# Minibinder variants against a C_GCAxxG_C_C family protein

The target was a C_GCAxxG_C_C family protein.

Target sequence: MTLQKEVLATQAVDLFRNGLYCSEAILQVFNKELGLGLNDTAIKMATGFGAGLGASKCCCGSLTGAVMVLSAVKGRTSTEGNVDEVFSLTQELHNEFKKRYKATCCRVLTRSVKWGEPEHHQLCEQYVRGAVEILTDILERESKSAPVKSNG

Starting binder sequence: GVTDADVSDDEEDLALAYLDEALYLIDQANKPSASQADKERSVRDNVRLLRVLRRRDRRAAEALVSTMREFREITPDDWVVRQTVRGLERAL

This is the structural model for those sequences.
């Protein structure tokens, strides 16, 4: 499966610009792209993550929205399911985001602008884009890393 | 600020972790329910936080204060921020 990283990031940024919170924008883009079939209840779950847990300024909704996507793809519905794969991918997403931006809390990520001003919203577009890019890279690698038999 | 080229990646990471707590303390002091005593306590807690960081890594502490000065410029009318930066500068 080949995902169009730049297209998906632009779509998520467009949704974010038009009023969705970062978590909502990312979940809705990937819901459509991956055909997840999320119902309204599942879509609503992203709202509270906006602005760092309802404007508590941590954790960045771009990161948590991407985690919701990973969970929708790899999560479990009972204790009989295994968490190792989704935890590993989530850790990778978290660590790559932190490596790129040096923090995961909105209050630190947005320290250069006044919270609640247009510059705040504009700054956060990069985090929406970055989270989509990292998530897409993970999903593409996972689709390509299906077991491949050696030719020997 | 904390992204200055003169600090190592480890020093930058440490300063950013402490910055998160420093900004959290300011946010709590700026809630509508916060009293003047709460605001003053927040300033003192921030100074205490800097002293802990300074003992661990003086360059990270310098980076934290530099970043807090930049934050003050973004929020020039915020009494808690002004007093916090003043306290941090004295304690550095």
């Amino acid at each position: 499966m080949t995902l169009q990283k730049e297209v998906l990031a632009t779509q998520a940024v467009d949704l974010f610009r038009n009023g969705l919170y970062c978590s909502e924008a990312i979940l809705q883009v990937f819901n459509k792209e991956l055909g997840l079939g999320l119902n309204d209840t599942a879509i609503k779950m992203a709202t509270g993550f906006g602005a760092g847990l309802g404007a508590s300024k941590c954790c960045c909704g771009s990161l948590t929205g991407a985690v919701m996507v990973l969970s929708a793809v790899k999560g479990r519905t009972s204790t009989e399911g295994n968490v190792d794969e989704v935890f590993s991918l989530t850790q990778e997403l978290h660590n790559e985001f932190k490596k790129r931006y040096k923090a995961t809390c909105c209050r630190v990520l947005t320290r250069s602008v006044k919270w609640g001003e247009p510059e705040h919203h504009q700054l956060c577009e990069q985090y929406v884009r970055g989270a989509v890019e990292i998530l897409t890279d993970i999903l593409e690698r996972e689709s390509k890393s299906a077991p491949v038999k050696s030719n020997g | 600020g904390v992204t200055d080229a003169d600090v190592s990646d480890d020093e930058e990471d440490l300063a950013l972790a402490y910055l998160d707590e420093a900004l959290y303390l300011i946010d709590q002091a700026n809630k509508p329910s916060a009293s003047q005593a709460d605001k003053e306590r927040s300033v003192r807690d921030n100074v205490r936080l800097l002293r802990v960081l300074r003992r661990r890594d003086r360059r990270a502490a310098e980076a934290l204060v530099s970043t807090m000065r930049e934050f003050r410029e973004i929020t020039p009318d915020d009494w808690v921020v002004r007093q916090t930066v003043r306290g941090l500068e004295r304690a550095l």

All structures and binding outcomes described here were computed, not measured.

1. The first design carried Y24Q in binder helix 1, where the tyrosine had rested against target R107. Following this mutation, predicted binding was reduced. The variant could not be placed reliably on the target, so its contacts were unknown. An aromatic ring offers arginine a broad, flat surface, which glutamine probably could not replace. The starting design remained the parent sequence.

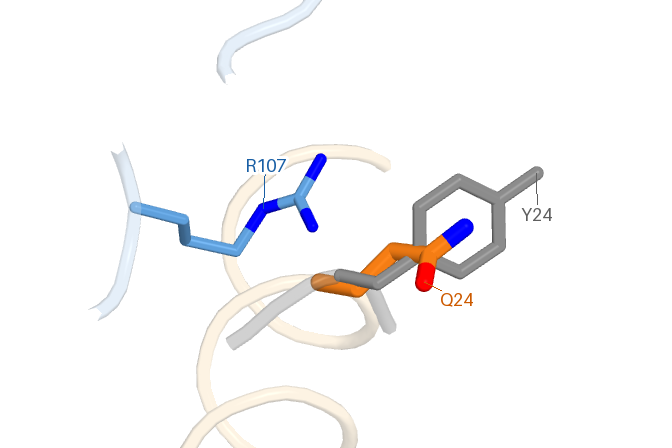
Y24Q beside target R107, with the old side chain in gray, the new one in orange and target residues in blue. Here and below, any dashes link polar atoms that lie close in one sampled model; a bond that most other predictions lack is treated as absent in the text.

2. L16Q put a polar amide in place of a helix 1 leucine that lay against target K102. This variant was predicted to be a far worse binder than the parent sequence, and no trustworthy bound structure emerged. Lysine has a long hydrocarbon stem beneath its charge, and leucine was likely the better partner for that stem.

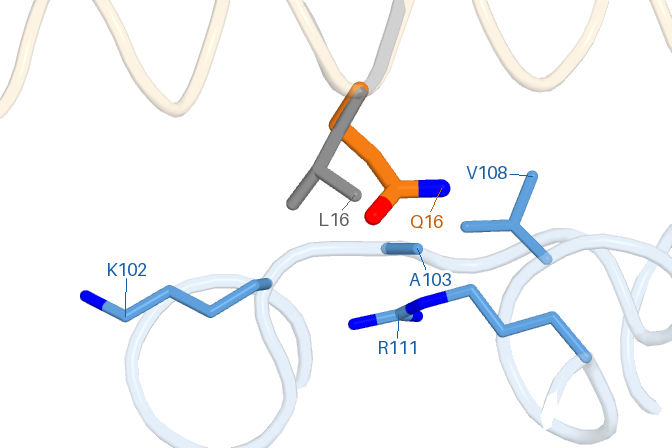
L16Q overlaid on the parent's pose, with target K102, A103, V108 and R111.

3. F71S removed a ring in binder helix 3 that only grazed target R111. Computed affinity roughly matched that of the parent sequence, and the mutation was not kept. The serine made no lasting contact, while binder T75 came to rest on target K114. Either the ring contributed little in this background or the new contact offset its loss.

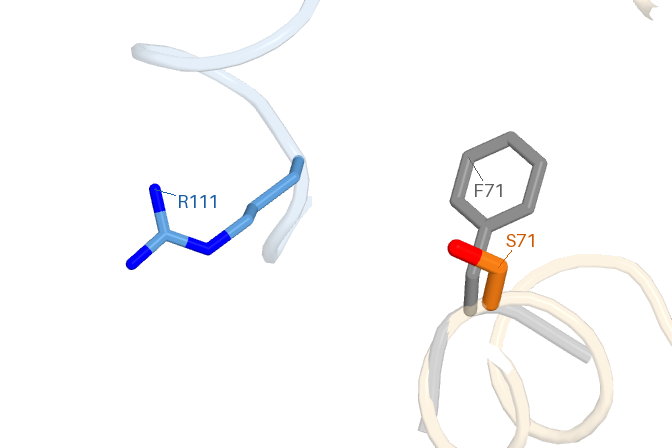
F71S near target R111.

4. D4L replaced an aspartate in the binder's N-terminal loop that had no stable contact with the target. The prediction flagged a large affinity gain, and this design became the parent sequence. The leucine only brushed target R111, too little to explain so large an effect. A change in how the loop sat against the rest of the binder was one possibility.

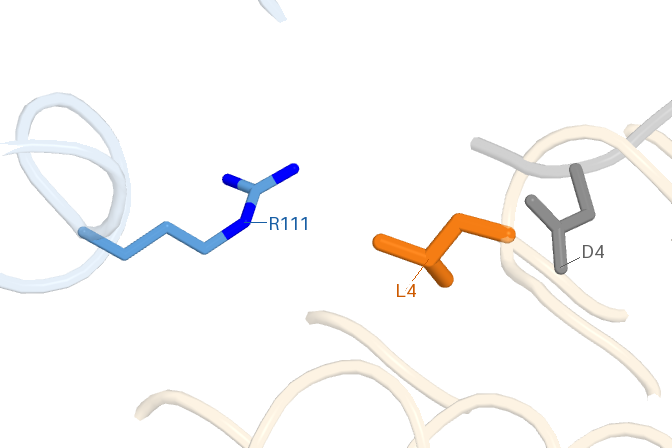
D4L near target R111.

5. L19E introduced an acid into helix 1, where the leucine had lightly touched target V108 and R111. With this mutation, the binder was expected to bind far less avidly, so L19 stayed. The loss came even though the glutamate lay against target R111 and formed a salt bridge with it. The ion pair may not have repaid the cost of stripping water from a carboxylate and removing a nonpolar side chain near target V108.

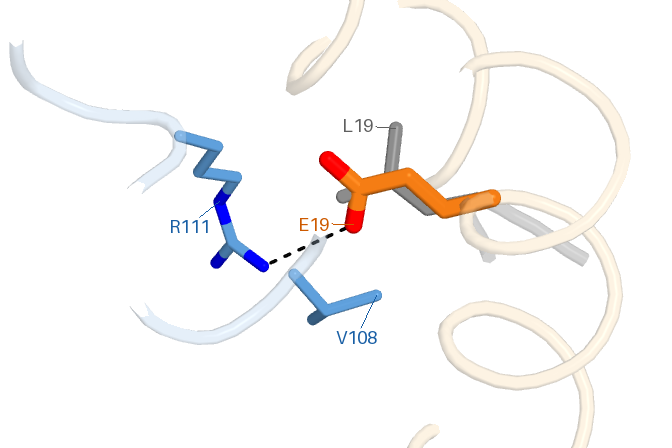
L19E with target V108 and R111.

6. This design combined L19D and Y24Q, changing the helix 1 leucine at the edge of target V108 and R111 and the tyrosine on target R107. Following the two mutations, predicted binding was greatly reduced, and neither was kept. No dependable pose was found. Y24Q had already been unfavorable alone, and the acid at position 19 plausibly added to the loss, although its share was not isolated.

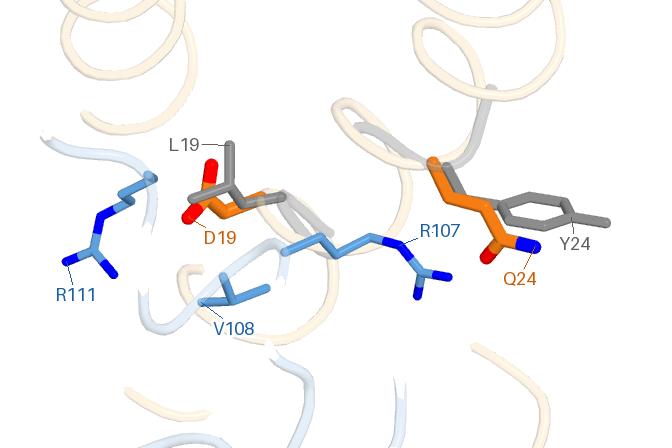
L19D and Y24Q overlaid on the parent's pose, with target R107, V108 and R111.

7. I74Q changed a helix 3 isoleucine that nestled against the target loop residues S112, V113 and K114. The variant was modelled as a worse binder than the parent sequence. Glutamine held on to target S112 alone. The branched, nonpolar isoleucine probably fitted this stretch of loop better than a flexible side chain with a polar tip.

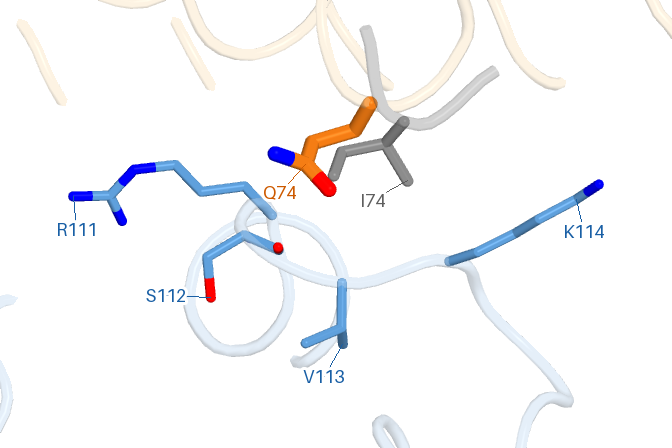
I74Q with target R111, S112, V113 and K114.

8. I74S put a much smaller residue in place of the same isoleucine on target S112, V113 and K114. Predicted affinity decreased relative to the parent sequence. The serine hydrogen bonded to the backbone of target R111, and binder L19 and T67 settled against that arginine, but the original packing was gone. As with glutamine, the likely cost was lost nonpolar coverage of the loop, and I74 was retained.

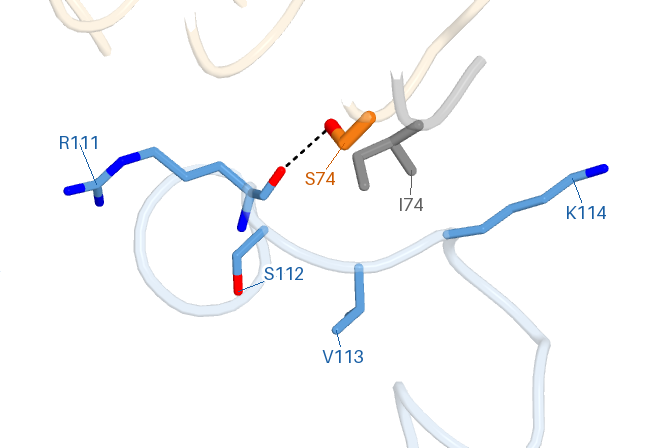
I74S with target R111, S112, V113 and K114.

9. L19Y and F71E were made together. The helix 1 leucine had skimmed target V108 and R111, and the helix 3 phenylalanine had just reached that same arginine. The prediction flagged a large affinity loss, and the pair was dropped. With no reliable pose, the cause stayed open: tyrosine may have been too bulky at position 19, or position 71 may have tolerated a charge less well than it had serine.

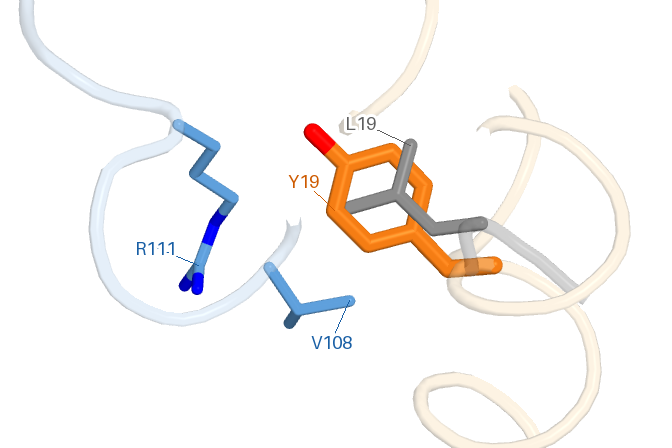
L19Y with target V108 and R111.

10. D20E lengthened a helix 1 aspartate that sat against target C105, R107 and V108 and formed a salt bridge with the arginine. With this mutation, the binder was expected to bind less avidly than the parent sequence. Glutamate still touched target C105 and V108 but lost both the packing and the salt bridge with R107. The charge was unchanged, so the extra methylene probably carried the carboxylate out of position.

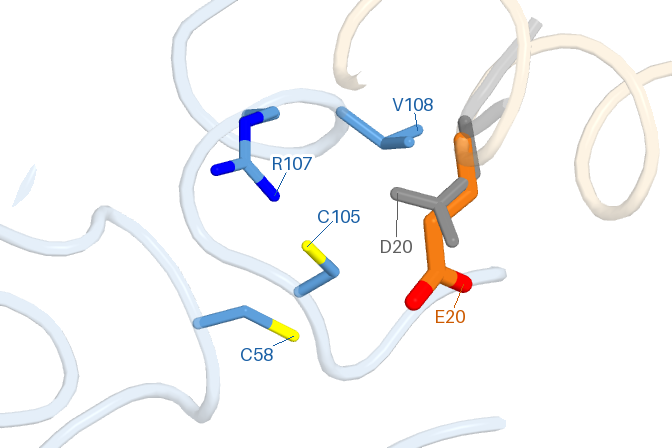
D20E with target C58, C105, R107 and V108.

11. L19D was next paired with D27Y, both in helix 1. The leucine had made glancing contact with target V108 and R111, while the aspartate had lain against target K57 in a salt bridge. Following these mutations, computed binding was sharply reduced, and the parent sequence stood. The bound arrangement was uncertain. Tyrosine could not supply the ion pair, and an acid had already fared poorly at position 19, so either mutation or both could have been responsible.

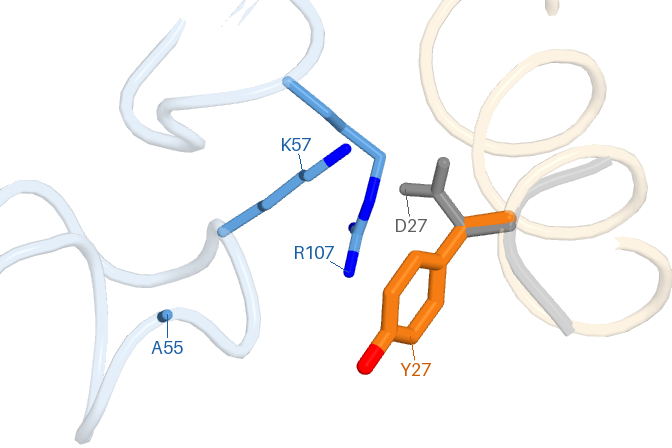
D27Y overlaid on the parent's pose, with target A55, K57 and R107.

12. E12I swapped a helix 1 glutamate that leaned on target K102 for a branched hydrophobic residue. The variant was predicted to be a much worse binder than the parent sequence and gave no convincing complex. Although the glutamate had shown no salt bridge, its long, acidic side chain may have complemented the lysine in a way isoleucine could not.

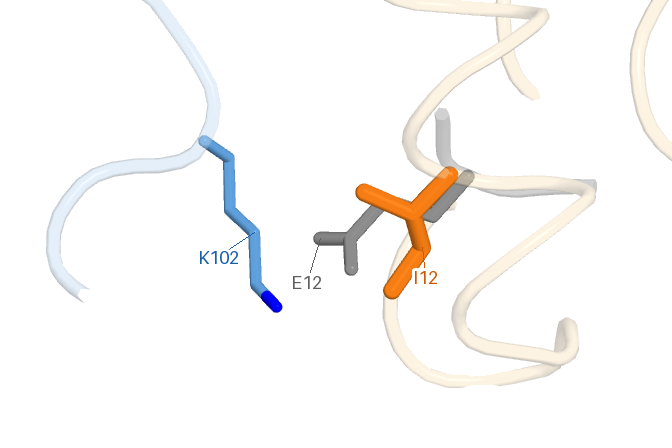
E12I beside target K102.

13. E12A trimmed the same glutamate, the neighbor of target K102, to a methyl group. Modelled affinity fell far below that of the parent sequence, and the alanine made no persistent contact with the target. Alanine is small and favors helices, so crowding or helix disruption was an unlikely explanation. Both results at this position pointed instead to a need for glutamate's reach, its charge or both.

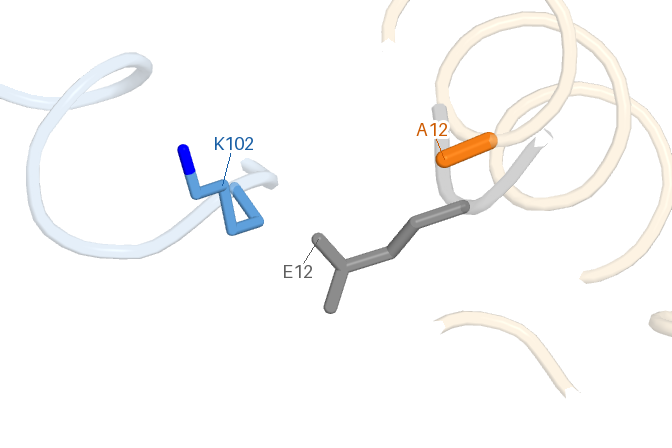
E12A beside target K102.

14. L4F enlarged the binder loop leucine that brushed target R111. The prediction flagged an affinity loss, so leucine was kept. Phenylalanine touched the arginine just as lightly, and the contacts did not account for the difference. Since leucine had outperformed both aspartate and phenylalanine, a medium-sized aliphatic side chain may have suited this loop.

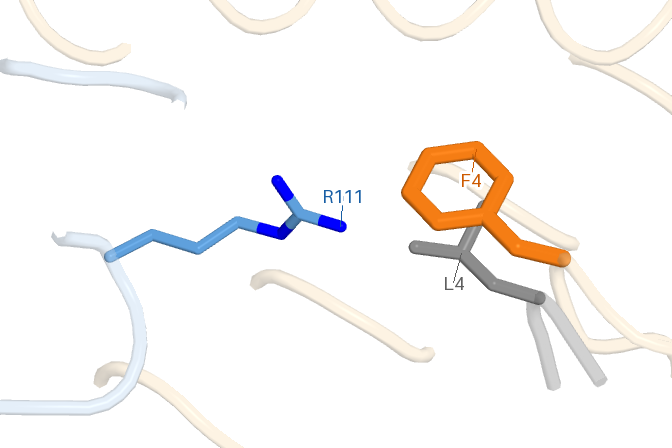
L4F near target R111.

15. D20F placed an aromatic ring where the helix 1 aspartate had met target C105 and V108 and paired with target R107. With this mutation, the binder was expected to bind much less avidly, and D20 stayed. The variant had no well-defined position on the target. Phenylalanine could not form the salt bridge and may also have crowded the site. Together with D20E, this suggested a preference for a short acid.

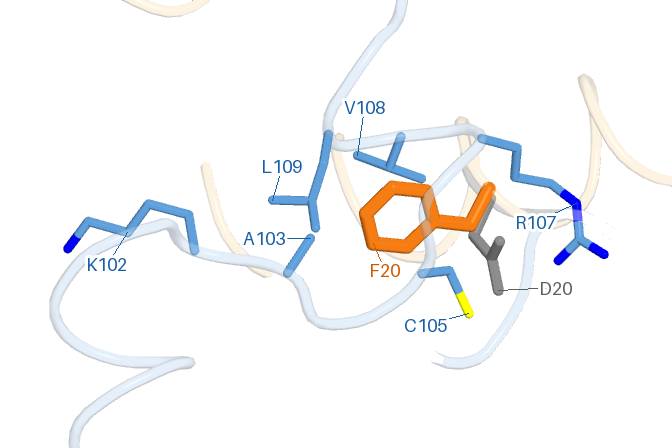
D20F overlaid on the parent's pose, with target residues including C105, R107 and V108.

16. T67E added a charge to binder helix 3, where the threonine had only just reached target R111. Following this mutation, predicted binding was enhanced, and the design became the parent sequence, now carrying D4L and T67E. The glutamate formed a salt bridge with target R111, and binder L19 moved into closer contact with that arginine. Unlike L19E, this mutation supplied an acid while preserving the leucine, which likely gave the arginine both a charged and a nonpolar partner.

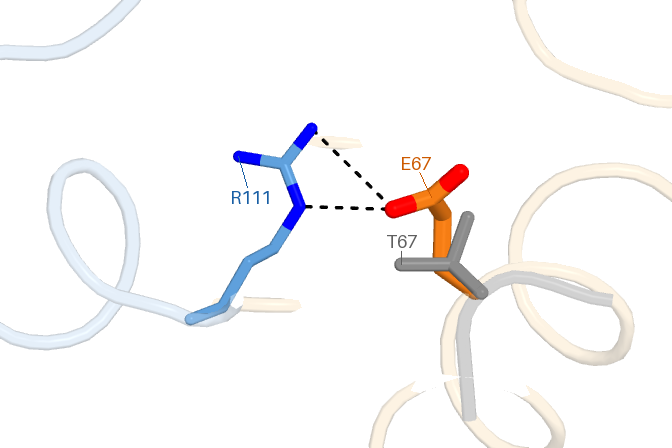
T67E beside target R111.

17. L4Y and L16D replaced the loop leucine that grazed target R111 and the helix 1 leucine that rested on target K102. This variant was computed to be a far worse binder than the parent sequence and was discarded. No reliable structure was available to show its contacts. L4F and L16Q had each been unfavorable alone, so both the ring at position 4 and the polar residue at position 16 were plausible causes.

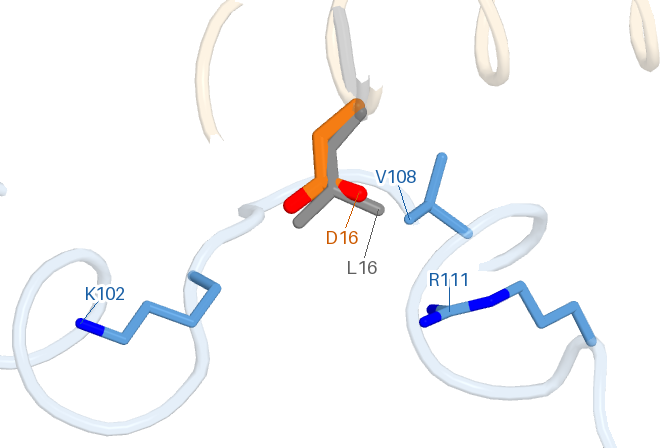
L16D overlaid on the parent's pose, with target K102, V108 and R111.

18. D13E and T75Y were made together. The helix 1 aspartate had made marginal contact with target K98, and the threonine, in the loop after helix 3, had no consistent target partner. Predicted affinity increased relative to the parent sequence, and both mutations were kept. Binder E13 formed a salt bridge with target K98, probably through its longer reach. Binder Y75 lay against target K114 and hydrogen bonded to the backbone of target W115. Neither mutation was tried alone, so the gain could not be assigned to one of them.

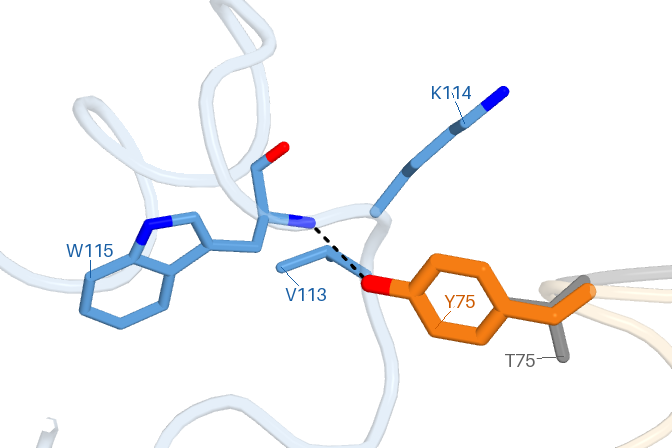
T75Y with target V113, K114 and W115.

The best design overall carried D4L, D13E, T67E and T75Y. It was predicted to bind far better than the starting design, and its interface was modelled with confidence.

Final binder sequence: GVTLADVSDDEEELALAYLDEALYLIDQANKPSASQADKERSVRDNVRLLRVLRRRDRRAAEALVSEMREFREIYPDDWVVRQTVRGLERAL

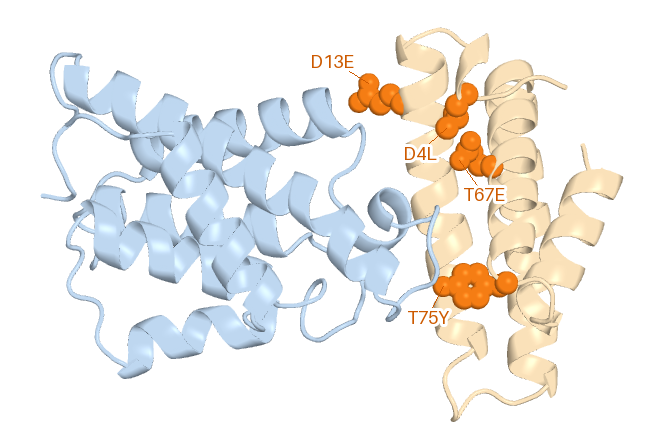
The whole final complex, with the target in pale blue, the binder in pale orange and the side chains that differ from the start as orange spheres.

On this lysine- and arginine-rich target surface, the predictions favored well-placed acids alongside nonpolar packing. In binder helix 1, that meant glutamate at position 12 and leucine at 16 against target K102, leucine at 19 against target R111, and a short aspartate at 20 and tyrosine at 24 against target R107. Binder L23 also rested on target R107, and binder D27 paired with target K57, but neither was varied on its own.

In binder helix 3, the predictions favored glutamate at 67 for target R111 and isoleucine at 74 for the target loop from S112 to K114. Binder F71 lay against target R111 in the final model, although serine had been tolerated there earlier. Leucine was preferred at binder position 4 for reasons the contacts left unclear, and E13 and Y75 were favored as a pair that reached target K98, K114 and W115.

The predictions disfavored polar replacements for binder L16, L19 and I74, loss of the ring at 24, nonpolar replacements for E12, larger side chains at 20 and an aromatic residue at 4. A new salt bridge or hydrogen bond accompanied better predicted binding only where the existing nonpolar contacts were preserved.